# Mutating a nanobody against a SnoaL-like domain protein

The target is a SnoaL-like domain-containing protein. The site combines a helical surface rich in aromatic side chains with neighbouring loops and strands.

Target sequence: MTNQGNTMNLKKLFIATLSVFVLSTSLYAETLQEKNKKLVVDFYELAFNKHKPTEAAKKYIGNKYIQHNPHVPNGAEAFYNYFEGHFKKNPESHVIIKRALADGDLVALHLHSKENKADLGRAIVDIFRVENGKIVEHFDVVQEVPAKTANGNTMFEGDKEN

Starting nanobody: QVQLVESGGGLVQPGGSLRLSCAASRSIESIPTVGWYRQAPGKERESVASHFKGGTPYYADSVKGRFTISRDNAKNTVYLQMNSLKPEDTAVYYCTTYDIIRNGESWGQGTQVTVSS

Predicted complex (target, then binder):
């Protein structure tokens, strides 16, 4: 009896065990990423389209909110205090979520934000970190939408329209 | 665009006080962040004070307890009250605003503050 029979059986068991472990962790990560993506989308809709930023913060933001916009302090209070006042003065303000992407504990939203019908708007990328089912960290970049572009494309539509 | 014009700078003795004013070209009521930066000769600009609407003002450690930022929405004016001035407070002081909706910064041209005996 050769050691090759034992070696192949152990190799197959190790490969099979490793394969199941890798598949299980990949499925868990995809499920968590989808859950986090939905959580961030629901937060954004409640805050920015239903104009309930205080309710959204209470429901979705955790016990910390680390802010990376250099002009805005940490914490959910800066977020909801500003936007409560803003939406009262700008009731047509809204966002269109063009893309929502998740990777690890991060969710990125690609957004078209408008203050009213006449506003060309801003392109926004918001990035949120989710920890234990709560939003705990925020990054953003913002760019004005121009009337004309050098390439003839909008800032939002890709060439894949299905 | 918001245009900003600072005033109230000048020469003052150590231990003295100055009040800087920053007149805005339009309403600052909806502008979330106002602030003051300073730049001493040969140094980079540094944040001195800032105020996010509805929140607690931020102050640099070097000025905390001596400087107070405020705003008067009716006059479209931002203030910096500077007490117990020291020679190291000598700098050009710049008023700033930040519009969170448009991600837009506006800066004034600055006002000189000189603290010297």
């Amino acid at each position: 009896m050769t050691n090759q029979g034992n070696t192949m059986n152990l190799k197959k068991l190790f490969i099979a065990t490793l394969s199941v472990f890798v598949l299980s962790t990949s499925l868990y990560a995809e499920t968590l990423q989808e859950k986090n993506k939905k959580l961030v989308v629901d937060f954004y809709e409640l805050a920015f389209n239903k104009h309930k930023p205080t309710e959204a913060a209470k429901k979705y933001i955790g016990n910390k909110y680390i802010q990376h916009n250099p002009h805005v302090p940490n914490g959910a209070e800066a977020f909801y205090n500003y936007f409560e006042g803003h939406f009262k003065k700008n009731p047509e303000s809204h966002v269109i979520i063009k893309r929502a992407l998740a990777d690890g504990d991060l969710v990125a939203l690609h957004l078209h934000s408008k203050e009213n019908k006449a506003d060309l708007g801003r392109a926004i990328v918001d990035i949120f970190r989710v920890e234990n089912g709560k939003i705990v960290e925020h990054f953003d970049v913002v760019q004005e939408v121009p009337a004309k572009t050098a390439n003839g494309n909008t800032m939002f539509e890709g060439d894949k329209e299905n | 665009q918001v245009q900003l014009v600072e005033s109230g700078g000048g020469l003052v003795q150590p231990g003295g006080s100055l009040r800087l004013s920053c007149a805005a070209s339009r309403s600052i009521e909806s502008i979330p962040t106002v602030g003051w930066y300073r730049q001493a000769p040969g140094k980079e600009r540094e944040s001195v004070a800032s105020h996010f609407k509805g929140g607690t003002p931020y102050y640099a450690d070097s000025v905390k307890g001596r400087f107070t930022i405020s705003r008067d929405n009716a006059k479209n004016t931002v203030y910096l009250q500077m007490n117990s001035l020291k020679p190291e407070d000598t700098a050009v002081y710049y008023c700033t605003t930040y519009d969170i909706i448009r991600n837009g910064e506006s800066w004034g041209q600055g006002t000189q503050v000189t603290v010297s005996s």

Every structure here is computed, and every outcome comes from comparing predicted interfaces, with nothing measured. Residues are numbered sequentially along each chain, not by an antibody scheme. Each round mutates the parent, the best nanobody so far.

## Round 1: P32Y, G54T and N103M

In the binder, Pro32 (CDR1) rests on target Tyr82, Gly54 (CDR2) grazes target Asn81, and Asn103 (CDR3) lies against target Val142. Do these mutations carry a binding penalty?

None is predicted, and no bonus either, so the parent stays. Tyr32 adds target Pro73 and Ala78, Thr54 settles against target Asn81, and Met103 adds target Ile124 and Asp140. However, binder Phe52 loses target Val72 and Ala78, which may offset the gains.

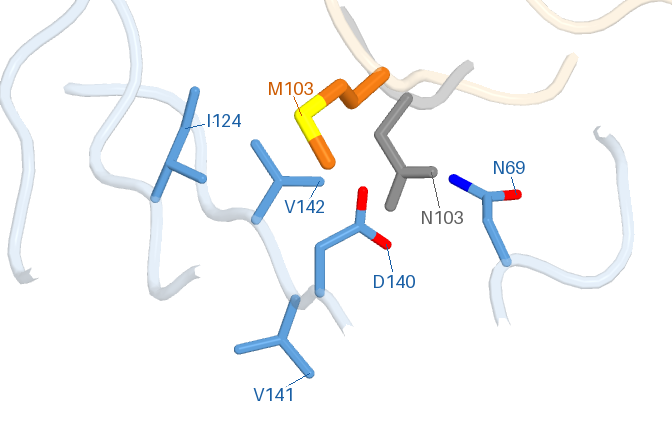
N103M, with the old side chain gray, the new one orange, and target residues including Ile124, Asp140 and Val142 blue. The close-ups each come from a single predicted structure, whose polar contacts are dashed; the text follows the consensus of the predictions, so the two can differ.

## Round 2: N103T

Binder Asn103, beside target Val142, now changes alone. True or false: N103T would outperform the parent.

False, it is predicted to underperform. Thr103 trades Val142 for packing and hydrogen bonds with target Glu144. Bonds to a carboxylate that water already satisfies may not repay the lost contact.

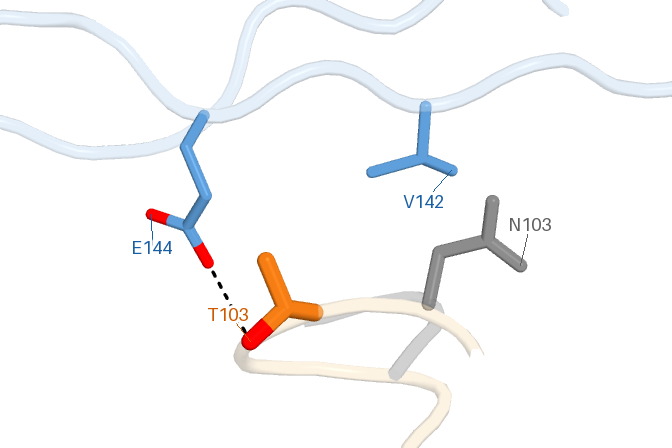
N103T with target Val142 and Glu144.

## Round 3: S30K

Binder Ser30, in CDR1, makes a backbone hydrogen bond to target Tyr82. How would you characterise the outcome of S30K?

Predicted binding is impaired. Lys30 lacks that bond and only brushes target Tyr82 and Lys89. Bringing two positive lysines together may contribute.

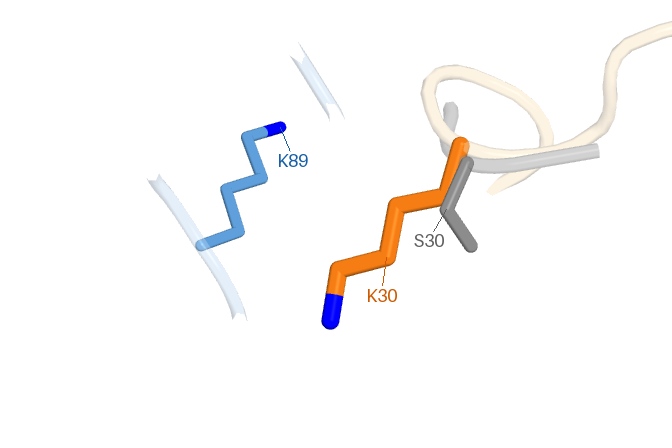
S30K with target Lys89.

## Round 4: F52K

Binder Phe52, in CDR2, nestles against target Val72, Pro73, Ala78 and Tyr82. Is F52K a help, a hindrance or neither?

A large hindrance, by prediction. The variant cannot be placed reliably on the target, plausibly because a flexible, charged chain is a poor substitute for a ring on this nonpolar patch.

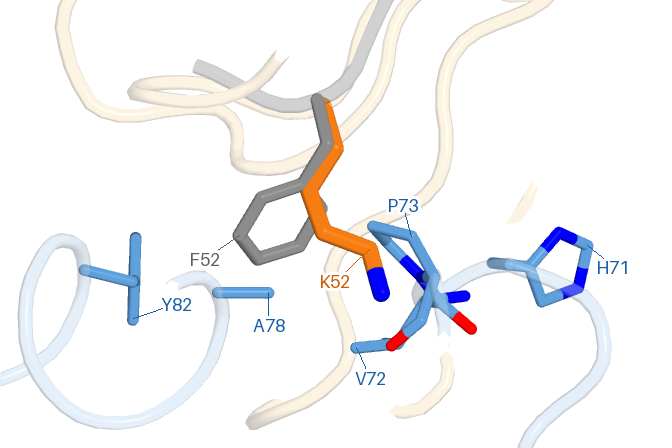
F52K laid onto the parent's pose, with target Val72, Pro73, Ala78 and Tyr82.

## Round 5: P32W, Y98K and I100T

Binder Pro32 touches target Tyr82. In CDR3, Tyr98 hydrogen-bonds to target Asn69 and leans on target His71, while Ile100 meets target Val72 and Tyr82. Is there any penalty for replacing all three?

Yes, a large predicted penalty, with no dependable binding geometry. Added bulk, added charge and lost nonpolar surface are all possible causes.

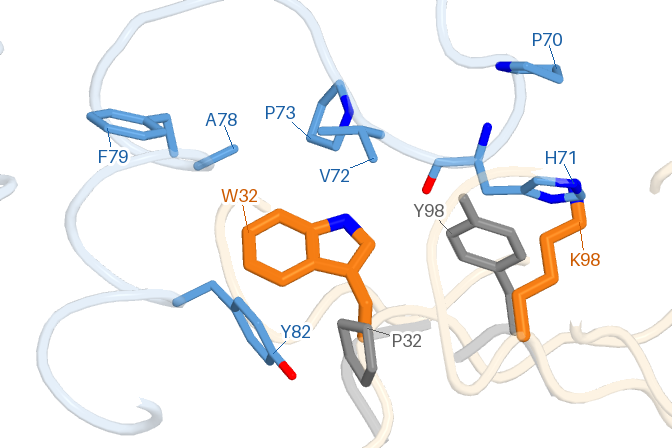
P32W and Y98K laid onto the parent's pose, with target His71, Val72 and Tyr82.

## Round 6: S30D, F52I and N103D

Binder Ser30 bonds to target Tyr82, Phe52 covers the target's nonpolar patch, and Asn103 touches target Val142. True or false: this variant would beat the parent.

False, it is predicted to fall far short, and its placement is uncertain. Losing the ring may matter, as may the two new negative charges.

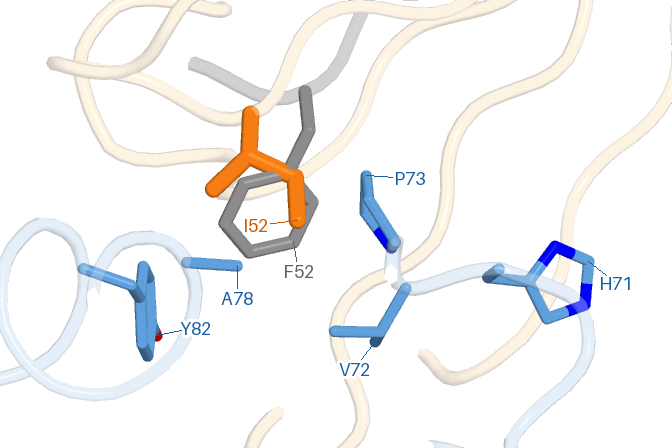
F52I with target Val72, Pro73, Ala78 and Tyr82.

## Round 7: G54S

Binder Gly54 makes only glancing contact with target Asn81. What happens to binding with G54S?

It is predicted to be severely impaired, and no trustworthy complex emerges. The contacts do not explain this. Simple crowding is doubtful, since the larger threonine is tolerated alongside two other mutations in round 1.

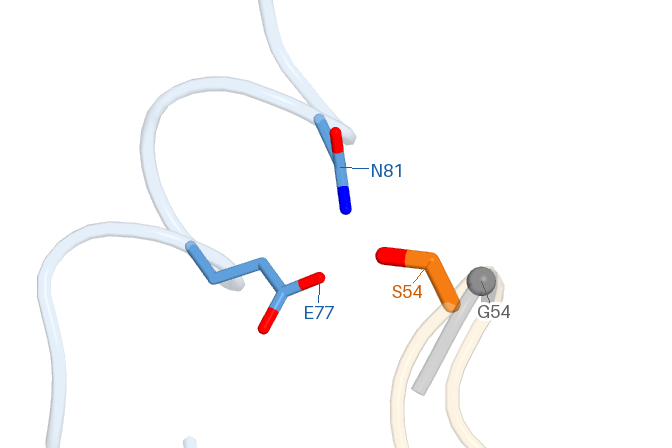
G54S laid onto the parent's pose, with target Glu77 and Asn81.

## Round 8: E105T

Binder Glu105, in CDR3, lies against target His71 and hydrogen-bonds to it. What is your verdict on E105T: help, hindrance or neither?

A predicted help, and this variant becomes the parent. Thr105 scarcely reaches His71, so its contacts do not account for the gain. Perhaps stripping water from the glutamate costs more than its bond returns.

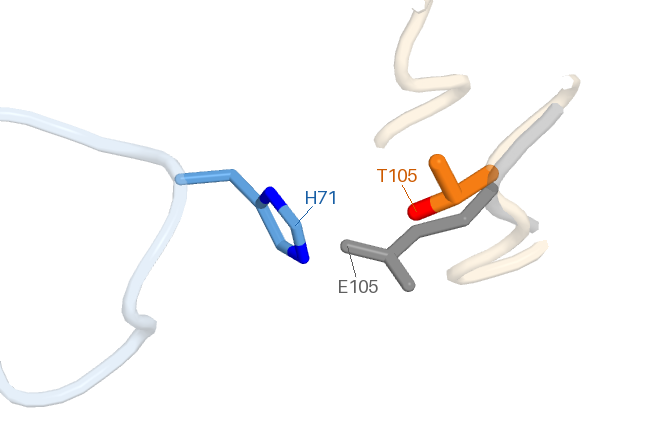
E105T with target His71.

## Round 9: E29D, F52L and Y98R

In the new parent, Glu29 (CDR1) skims target Lys89, Phe52 covers target Val72, Pro73 and Ala78, and Tyr98 engages target Asn69 and His71. Do these mutations cost any binding?

Yes, the predicted cost is heavy, and the complex is too uncertain to read. Removing two aromatic rings is a plausible cause, though no mutation is isolated.

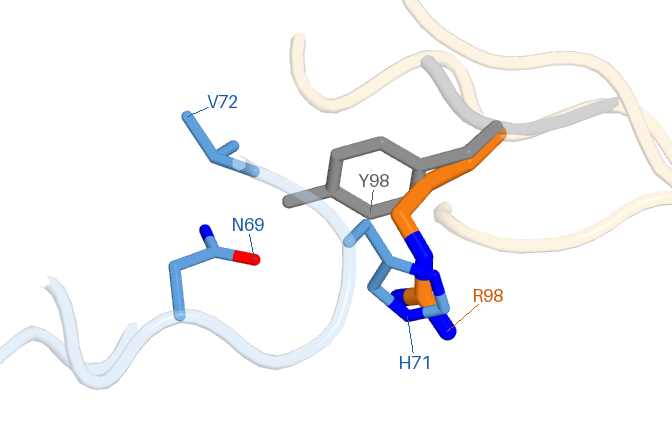
Y98R laid onto the parent's pose, with target Asn69, His71 and Val72.

## Round 10: I100L

Binder Ile100 sits against target Val72 and Tyr82. True or false: I100L would improve on the parent.

False, the two are predicted to roughly tie, and Ile100 stays. Leu100 keeps target Tyr82 and exchanges target Val72 for Phe83, apparently an even trade of nonpolar contacts.

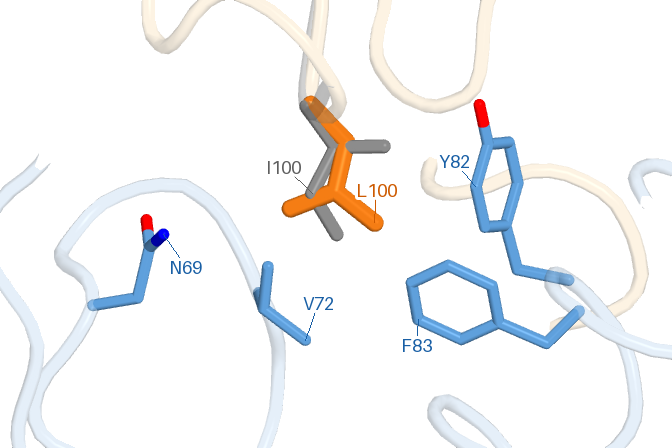
I100L with target Val72, Tyr82 and Phe83.

## Round 11: P32L, Y98R and I101K

Binder Pro32 meets target Tyr82, Tyr98 holds target Asn69 and His71, and Ile101 (CDR3) fits against target Phe83, His86 and Glu115. How would you describe this variant's binding?

Greatly impaired in the prediction, with no reliable placement. Two long, positive side chains probably fit poorly where a ring and a branched hydrocarbon sit, though Leu32 may contribute.

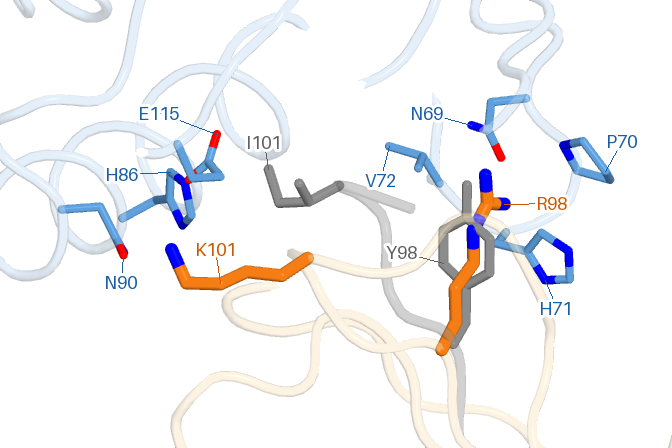
I101K and Y98R laid onto the parent's pose, with target Asn69, His71, His86 and Glu115.

## Round 12: F52V, Y98D and I101T

Binder Phe52, Tyr98 and Ile101 contact the target around Pro73, His71 and His86, respectively. Do these mutations help, hinder or do neither?

They are expected to hinder binding badly, and no credible arrangement appears. All three side chains shrink, which likely removes packing across the site.

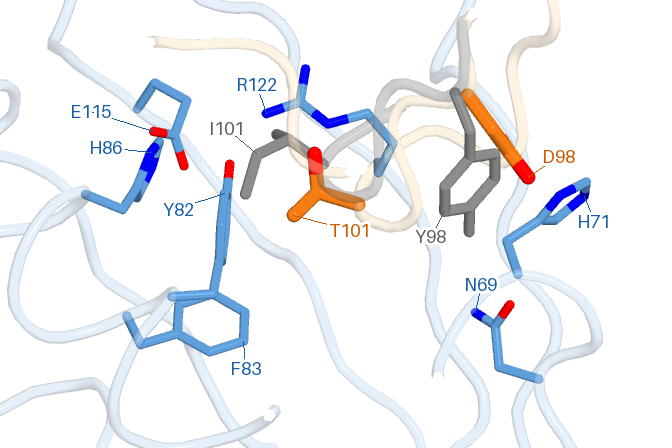
I101T and Y98D laid onto the parent's pose, with target Asn69, His71, Phe83 and His86.

## Round 13: F52L, Y98F and I100L

Binder Phe52 touches target Val72, Pro73 and Ala78, Tyr98 engages target Asn69 and His71, and Ile100 meets target Val72 and Tyr82. Any penalty from these three swaps?

Yes, a large one is predicted. Leu52 loses target Ala78, and Phe98 keeps target His71 but has no hydroxyl for Asn69. Leu100 retains both contacts and is neutral alone in round 10, so suspicion falls on F52L, Y98F or both.

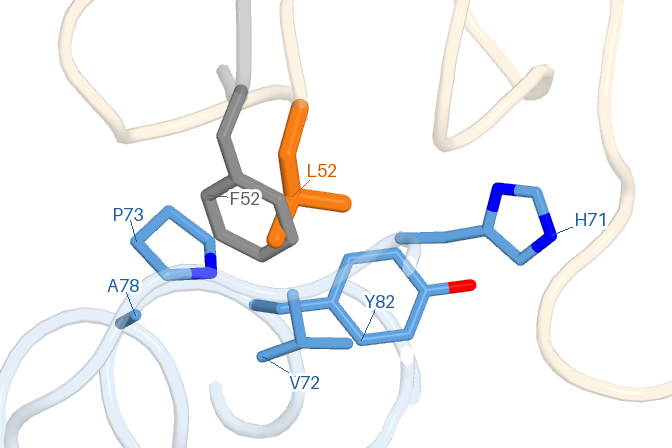
F52L with target Val72, Pro73 and Ala78.

## Round 14: S30Y, F52Y and Y98T

In this parent, Ser30 only grazes target Tyr82 and Lys89, while Phe52 covers the target's nonpolar patch and Tyr98 holds target Asn69 and His71. True or false: the variant would come out ahead.

False, it is predicted to trail far behind, without a well-defined complex. Thr98 is probably too short to replace tyrosine, and a hydroxyl at position 52 may suit the patch poorly.

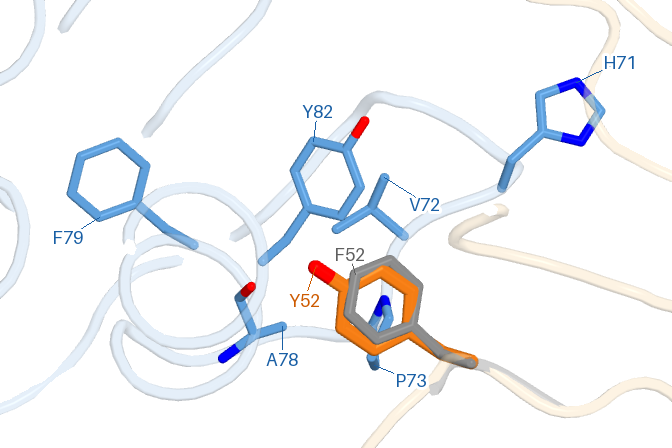
F52Y laid onto the parent's pose, with target Val72, Pro73, Ala78 and Phe79.

## Round 15: S30A, Y98S and I101V

Binder Ser30 brushes target Tyr82 and Lys89, Tyr98 meets target Asn69 and His71, and Ile101 touches target Phe83, His86 and Glu115. How does binding fare when all three are trimmed?

Modelled binding is sharply impaired, and the new contacts cannot be read with confidence. Losing the Tyr98 ring is the biggest chemical change, but its share is unknown.

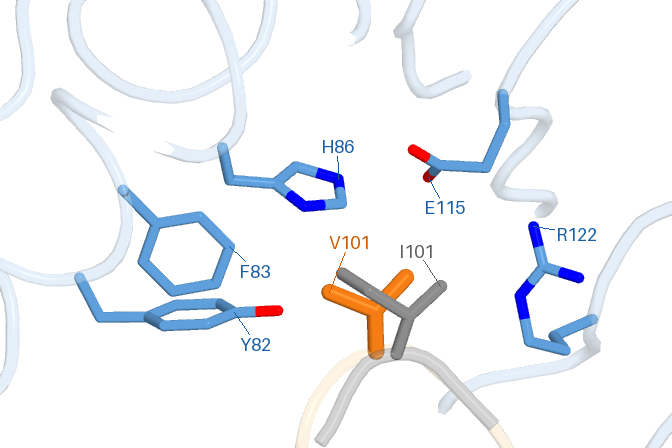
I101V with target Phe83, His86 and Glu115.

## Round 16: P32S, G55S and T56P

Binder Pro32 rests on target Tyr82, while Gly55 and Thr56 in CDR2 have no consistent target contact. Your verdict: help, hindrance or neither?

A help to predicted binding, and all three are kept. Ser32 still touches target Tyr82, Ser55 skims target Pro73 and Ala78, and Pro56 has no steady partner. Elsewhere, binder Glu29 gains a salt bridge with target Lys89, and binder Phe52 and Lys53 pick up target Tyr82. The mutations may together reposition the loops, but none can be credited alone.

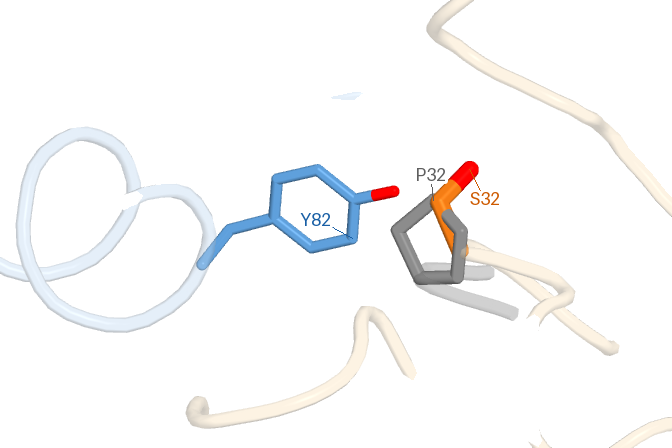
P32S with target Tyr82.

## The resulting design

The best design carries P32S, G55S, T56P and E105T. It is predicted to bind far better than the starting nanobody, with a confidently modelled interface.

Final sequence: QVQLVESGGGLVQPGGSLRLSCAASRSIESISTVGWYRQAPGKERESVASHFKGSPPYYADSVKGRFTISRDNAKNTVYLQMNSLKPEDTAVYYCTTYDIIRNGTSWGQGTQVTVSS

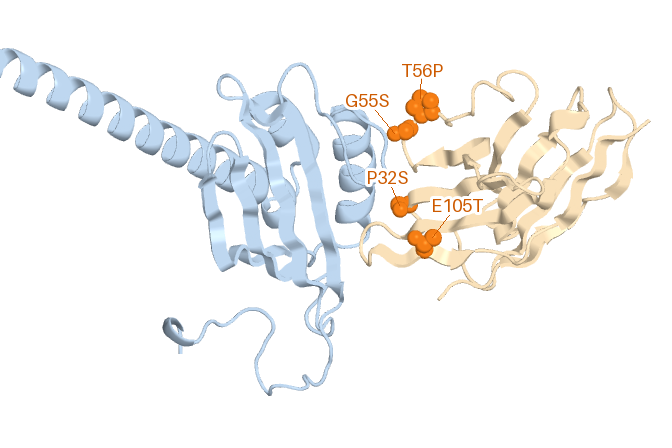
The whole final complex, with the target pale blue, the binder pale orange and side chains that differ from the start as orange spheres.

## What this target wants from a binder

The predictions favor phenylalanine at binder position 52, covering target Val72, Pro73, Ala78 and Tyr82, and tyrosine at 98, reaching target Asn69 and His71. Every variant replacing either fares far worse, although only F52K is tested alone.

In CDR3, they favor isoleucine or leucine at 100, against target Tyr82. The best design also keeps Ile101 against target His86 and Glu115, Arg102 paired with target Glu144, and Asn103 on target Val142. In CDR1, Thr33 bonds to the backbone of target His71, and Glu29 pairs with target Lys89.

Around this core, the predictions favor threonine over glutamate at binder position 105, and Ser32, Ser55 and Pro56 as a set. They argue against lysine at 30 or 52, serine at 54 and threonine at 103, and against assuming that more contacts mean a better design.